Researcher: A tryptophan in a loop stands out at this site on a bacterial xylose isomerase-like TIM barrel. The binder is a nanobody, numbered sequentially rather than by an antibody scheme.

Target: MPRTFTLFTGQWADLPLEEVCRLARDFGYDGLELACWGDHFEVDKALADPSYLPSRHALLDKYGLKCWAISNHLVGQAVCDAIIDERHRAILPDDIWGDGDPEGVRRRAAARMADTARAAAAFGVNTVIGFTGSAIWHLVAMFPPPPSR

Starting nanobody: EVQLVESGGGVVQPGGSLRLSCAASGFILGSAFMYWYRQAAGIERELIAYISFVGRIDYVDSVKGRFTISRDNSENTMYLQMNSLRAEDTGLYYCARPRNFFYFGGDPPEEDLHWGQGTLVTVSS

This is the structural model for those sequences.
Amino acid sequence: MPRTFTLFTGQWADLPLEEVCRLARDFGYDGLELACWGDHFEVDKALADPSYLPSRHALLDKYGLKCWAISNHLVGQAVCDAIIDERHRAILPDDIWGDGDPEGVRRRAAARMADTARAAAAFGVNTVIGFTGSAIWHLVAMFPPPPSR
Amino acid sequence: EVQLVESGGGVVQPGGSLRLSCAASGFILGSAFMYWYRQAAGIERELIAYISFVGRIDYVDSVKGRFTISRDNSENTMYLQMNSLRAEDTGLYYCARPRNFFYFGGDPPEEDLHWGQGTLVTVSS
């Protein structure tokens, strides 16, 4: 199989997905790893709205892009981390954070990761990323960012 | 193109109130960490408040209970309601966002932020 050039969209979750698709095409990417924050891959819509996943496919097809993975690192870290603290509070949606009790947070995060897997399967994607410490450590290691030292 | 435009600054007596606005373009404000900083004459900018992309809010101790951050996603605008203003609140007020989505919380280095041009707040008797 030829080597594929894949862009993780999470860095640009503050842009509409179509804009990220245009950039990915212009930079020569073959496909995307879609983040589950911003508007890139909305798990609840994927499970509840039968038109949502076709619209995501149509958008990727418009730019000649494929999707290889669905990533929900920000939620998935709450499942795996031994301690739930203000770092998680800052990035977890209200329905996952709830009252902030760590067992409740982990349970709701795990439920959202299960939903993510179901939504990814319905989208035709076999790879879900969300349990690696590297995604959270990458975010922490980028603060302060080192690229211009 | 990311742009941030602050407004709502002015002259106010101690104990007064002002509401600052930060109008954003080129990105979805509700999907980014957004920051308020201020800068008094002759000193470096200081972080005073932030709102995360999930709506979590935090303030530095000197403004807690007096300042309230909020946003209106339909207008792509963040606000800072400043009550019980004091002389030491005088300065330029800036909104900012990280250049990279993944810079969360804390007080990022200035070079890692997009900045507005600032709006002046003067608290004088």

Modeller: Every structure and binding effect here comes from computation, not measurement.

Researcher: Does Val54→Ala, in the nanobody's CDR2, make a tighter or a looser binder?

Modeller: Looser, by prediction. The side chain shrinks, but neither the start nor this mutant can be placed reliably on the target, so contacts offer no explanation.

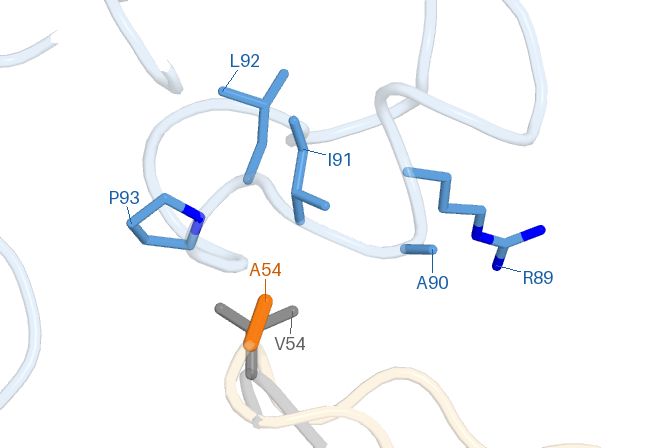
Val54→Ala near target residues Arg89 to Pro93, with the old side chain gray, the new one orange and the target's residues blue. In every panel, a dashed line is a polar contact in that particular model; only those that persist from model to model count as bonds in the text.

Researcher: What is the verdict on Ser52→Ala, also in CDR2?

Modeller: Predicted binding is looser. A hydroxyl is removed, but the placement is again too uncertain to say why that matters. The start remains the working design.

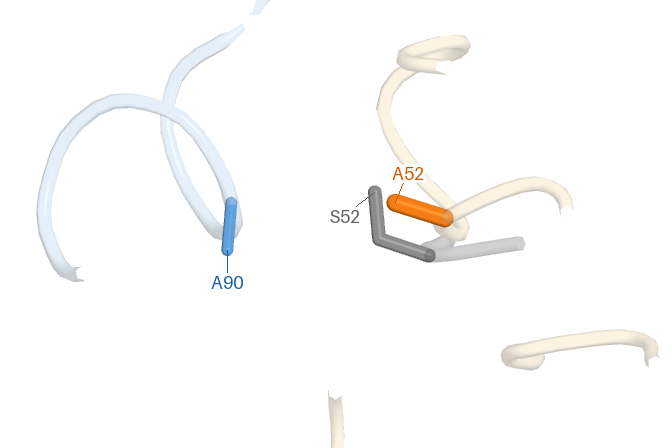
Ser52→Ala beside target Ala90.

Researcher: Is binding impaired by Gly106→Gln in CDR3?

Modeller: Not at all; it is predicted to be greatly enhanced, and this becomes the working design. The nanobody now has a credible binding position, yet Gln106 makes no consistent target contact. Replacing flexible glycine may restrict the loop to a useful shape.

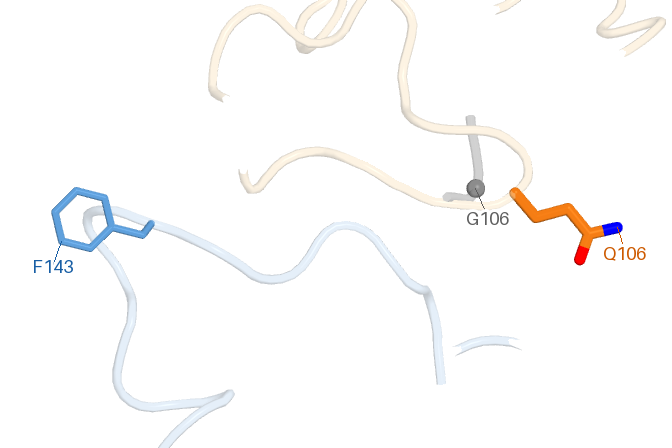
Gly106→Gln with target Phe143.

Researcher: Against that design, is Arg56→Gly in CDR2 tighter or looser?

Modeller: Far looser in the model. Arg56 forms a salt bridge with target Asp94, hydrogen-bonds to the backbone of target Arg89 despite their like charges, and rests against Arg89, Ala90 and Trp97. Glycine has no side chain to do this, which may be why the placement becomes unreliable.

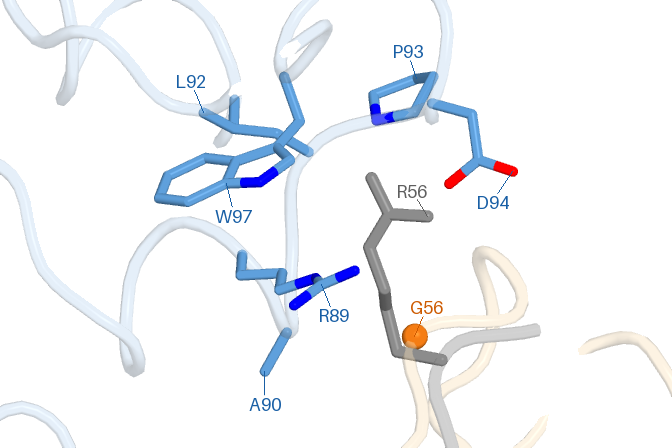
Arg56→Gly among target Arg89, Ala90, Asp94 and Trp97.

Researcher: And your verdict on Asn100→Met in CDR3?

Modeller: Much looser, as computed. Asn100 hydrogen-bonds to target Gln11, and methionine lacks its amide. That may matter in this background, although the mutant's position is too uncertain to tell.

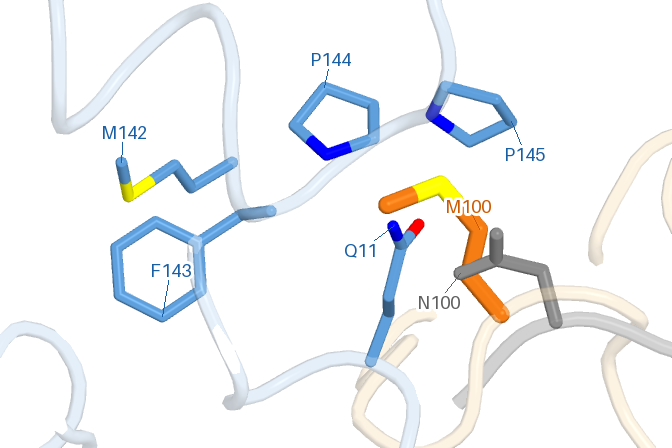
Asn100→Met near target Gln11, Met142 and Phe143.

Researcher: Does Ala32→Ile in CDR1 impair binding?

Modeller: No, predicted binding improves, and the substitution is kept. Alanine only grazes target Asp14, whereas isoleucine packs against it, plausibly filling spare room. Elsewhere, binder Phe104 gains contact with target Leu74, and binder Asn100 loses its hydrogen bond to Gln11.

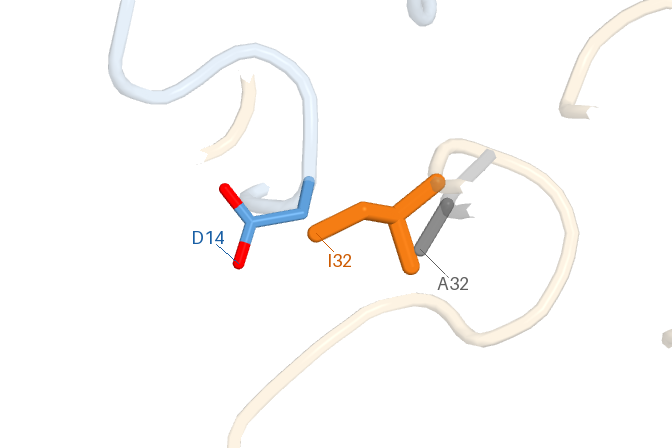
Ala32→Ile beside target Asp14.

Researcher: Is the neighbouring Phe33→Met tighter or looser?

Modeller: It is expected to be looser. The ring lies against target Ala90 and Ile91, while methionine finds no lasting contact. This helical patch seems to suit a broad, rigid side chain.

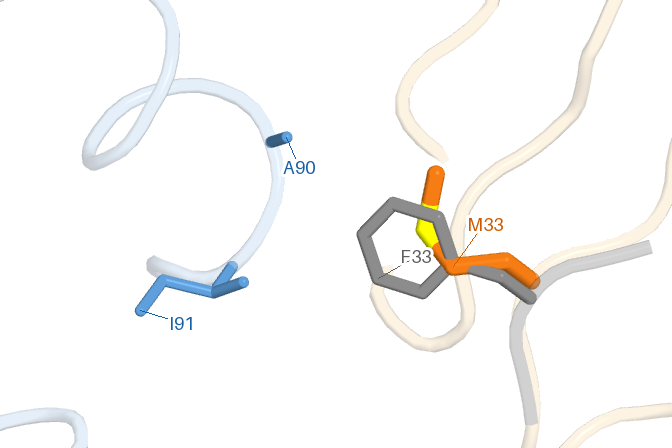
Phe33→Met with target Ala90 and Ile91.

Researcher: How do you judge Arg56→Phe/Phe102→Leu, spanning CDR2 and CDR3?

Modeller: Far looser, by prediction. Phe56 still touches target Arg89 and Ala90 but loses the salt bridge and backbone hydrogen bond. Phe102 nestles among target Phe8, Gly10, Gln11, Trp37 and His73, of which leucine reaches only Gln11. Binder Ser52 gains packing against Ala90. Either substitution, or both, could cause the decline.

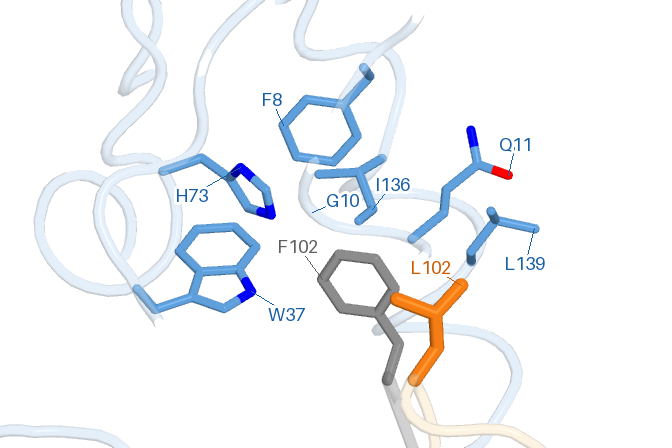
Phe102→Leu among target Phe8, Gly10, Gln11, Trp37 and His73.

Researcher: Is binding impaired by Phe27→Pro/Phe101→Pro, in CDR1 and CDR3?

Modeller: Yes, severely in the prediction. Phe27 normally meets target Asp14, and Phe101 meets target Gln11, Ala13 and Trp37. The mutant has no dependable placement. Prolines remove both aromatic rings and may distort the loops, but their effects cannot be separated.

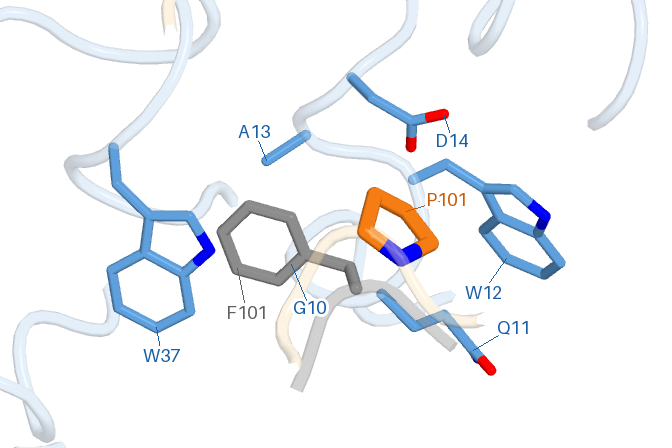
Phe101→Pro, overlaid on the earlier design's pose, near target Gln11, Ala13 and Trp37.

Researcher: Is Asp58→Glu in CDR2 tighter or looser?

Modeller: Neither; predicted affinity roughly matches the working design, which keeps Asp58. Aspartate has no regular target partner, while the longer glutamate approaches negatively charged target Glu86. Binder Arg56 loses its salt bridge and hydrogen bond, and binder Phe104 gains contact with target Val140. These changes may offset one another.

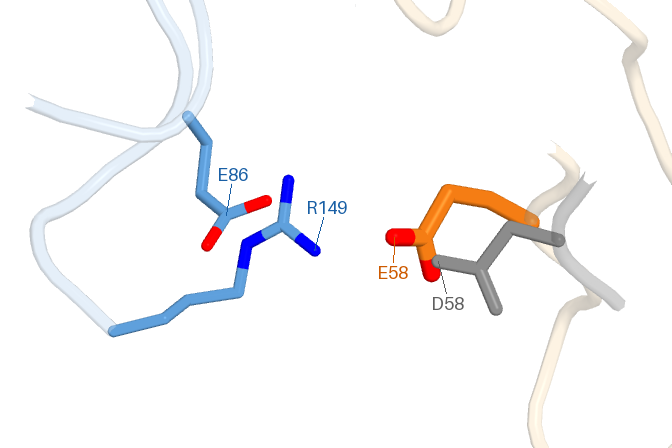
Asp58→Glu with target Glu86 and Arg149.

Researcher: What is the verdict on Ser31→Arg/Asn100→Met, in CDR1 and CDR3?

Modeller: Tighter, as modelled, and both are carried forward. Ser31 only brushes target Ala13, Asp14 and Gly38, whereas arginine lies against Asp14 and Asp39 and forms a salt bridge with the latter. Asn100 skims target Met142, while methionine packs against Gln11 and Trp12. Binder Phe101 gains contact with target Leu74, and the Phe102 backbone hydrogen-bonds to Gln11. Binder Ile28 and Phe104 lose packing against Asp14 and Leu74, respectively.

Researcher: Why might Met100 fare differently this time?

Modeller: With Ile32 present, Asn100 has already lost its hydrogen bond, so replacing it may cost less. Arg31 might also compensate for it. Neither substitution is isolated in this background, so the credit belongs to the pair.

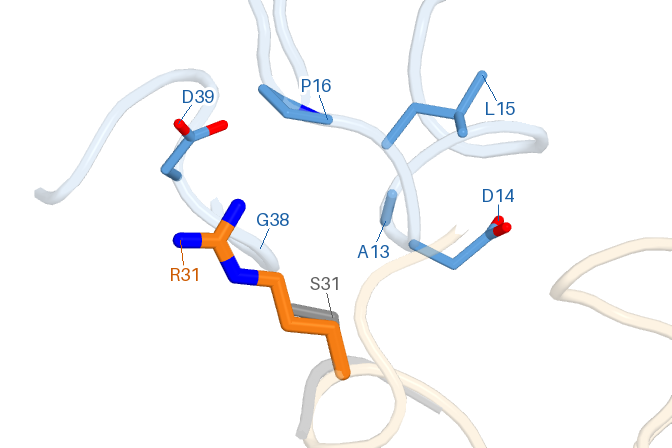
Ser31→Arg near target Ala13, Asp14, Gly38 and Asp39.

Researcher: Does Phe102→Thr impair binding?

Modeller: Yes, predicted binding weakens. The ring touches target Phe8, Gly10, Gln11, Trp37, His73 and Leu74; threonine holds none of these contacts, probably being too small and polar for that pocket. The nanobody shifts, bringing its Tyr103 against target His73 and Ile91 and its Gln106 against Ala90, while its Phe104 leaves Ile91.

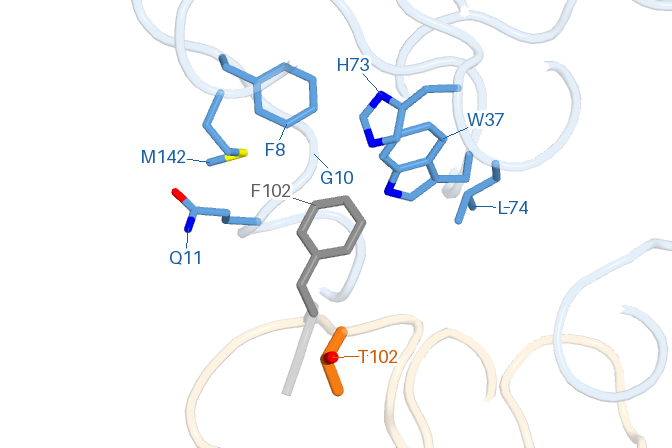
Phe102→Thr among target Phe8, Gln11, Trp37, His73 and Leu74.

Researcher: Is the Phe27→Tyr mutant tighter or looser?

Modeller: Far looser, by prediction. Phe27 sits against target Asp14, and with tyrosine the binding position becomes uncertain. The added hydroxyl may be hard to accommodate, but the contacts do not establish that.

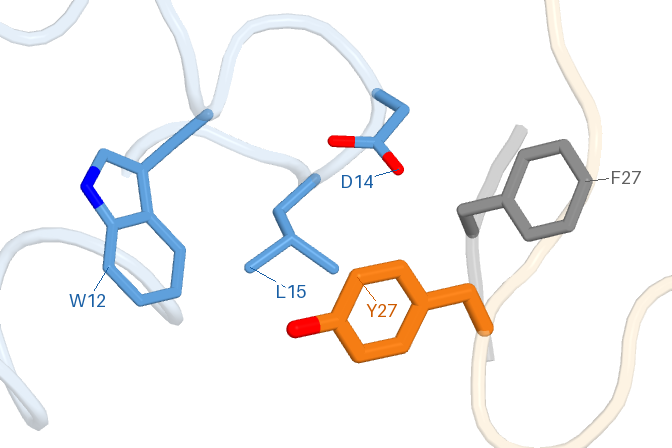
Phe27→Tyr beside target Trp12, Asp14 and Leu15.

Researcher: Your verdict on Val54→Met/Phe101→Leu?

Modeller: Much looser in the model. Val54 touches target Ile91 and Leu92. Phe101 lies against target Gln11, Ala13, Trp37 and Leu74, with a backbone-to-backbone hydrogen bond to Gln11. The mutant cannot be positioned reliably. Both replacements remain hydrophobic, suggesting that shape matters at one or both positions.

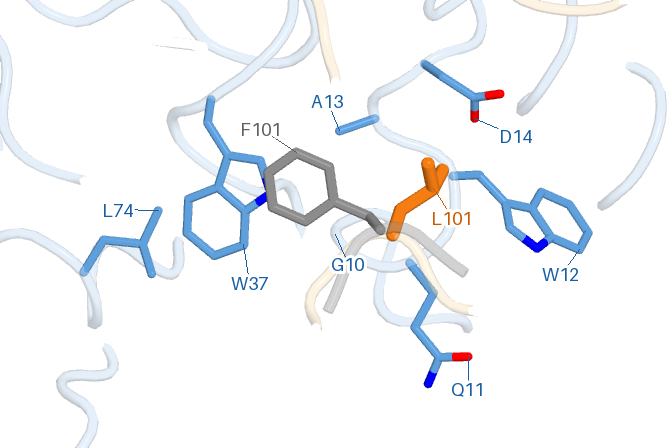
Phe101→Leu near target Gln11, Ala13, Trp37 and Leu74.

Researcher: Is binding impaired by Phe101→Thr/Phe102→Ile?

Modeller: Yes, it is computed to be weaker. Thr101 hydrogen-bonds to target Asp14 and the Gln11 backbone and touches Ala13, but misses Trp37 and Leu74. Ile102 retains only Gln11 and Trp37. Binder Arg31 gains hydrogen bonds to the target backbone at Ala13 and Leu15, and binder Phe104 regains Leu74, while Met100 loses Gln11. The new polar contacts apparently cannot replace the aromatic packing.

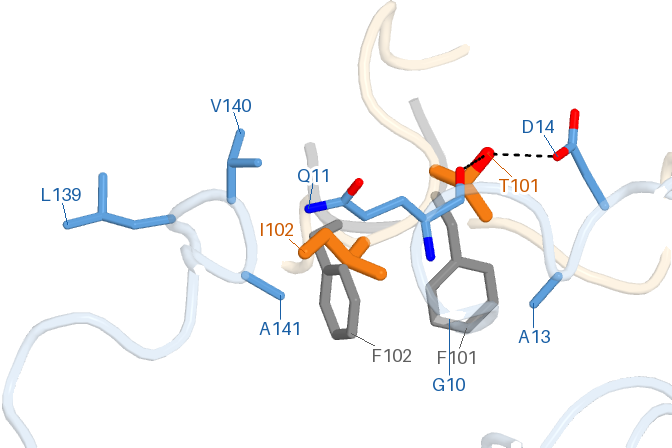
Phe101→Thr/Phe102→Ile near target Gly10, Gln11, Ala13 and Asp14.

Researcher: Which design is best overall?

Modeller: The one carrying Ser31→Arg/Ala32→Ile/Asn100→Met/Gly106→Gln. It is predicted to bind far better than the start, with a confidently modelled interface.

Its sequence: EVQLVESGGGVVQPGGSLRLSCAASGFILGRIFMYWYRQAAGIERELIAYISFVGRIDYVDSVKGRFTISRDNSENTMYLQMNSLRAEDTGLYYCARPRMFFYFGQDPPEEDLHWGQGTLVTVSS

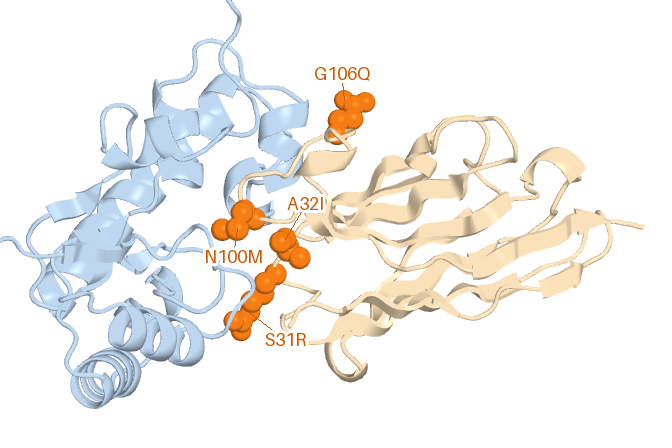
The whole final complex, with the target pale blue, the binder pale orange and the side chains that differ from the start as orange spheres.

Researcher: So what does this target want from a binder?

Modeller: The predictions favor aromatic rings at binder positions 101 and 102, around target Gln11 and Trp37, and hydrophobic cover for target Ile91 from Phe33, Phe53, Val54 and Phe104. Binder Arg31, Arg56 and Arg97 pair with target Asp39, Asp94 and Asp14, respectively, while Phe27 and Ile32 also pack against Asp14. Glutamine is favored over glycine at 106, apparently indirectly, and Met100 is supported only alongside Arg31 and Ile32.

They argue against replacing the rings at 33 and 102, adding a hydroxyl at 27, or stripping the side chain from 56. Phe101 also looks worth keeping, although it is only ever changed together with another residue.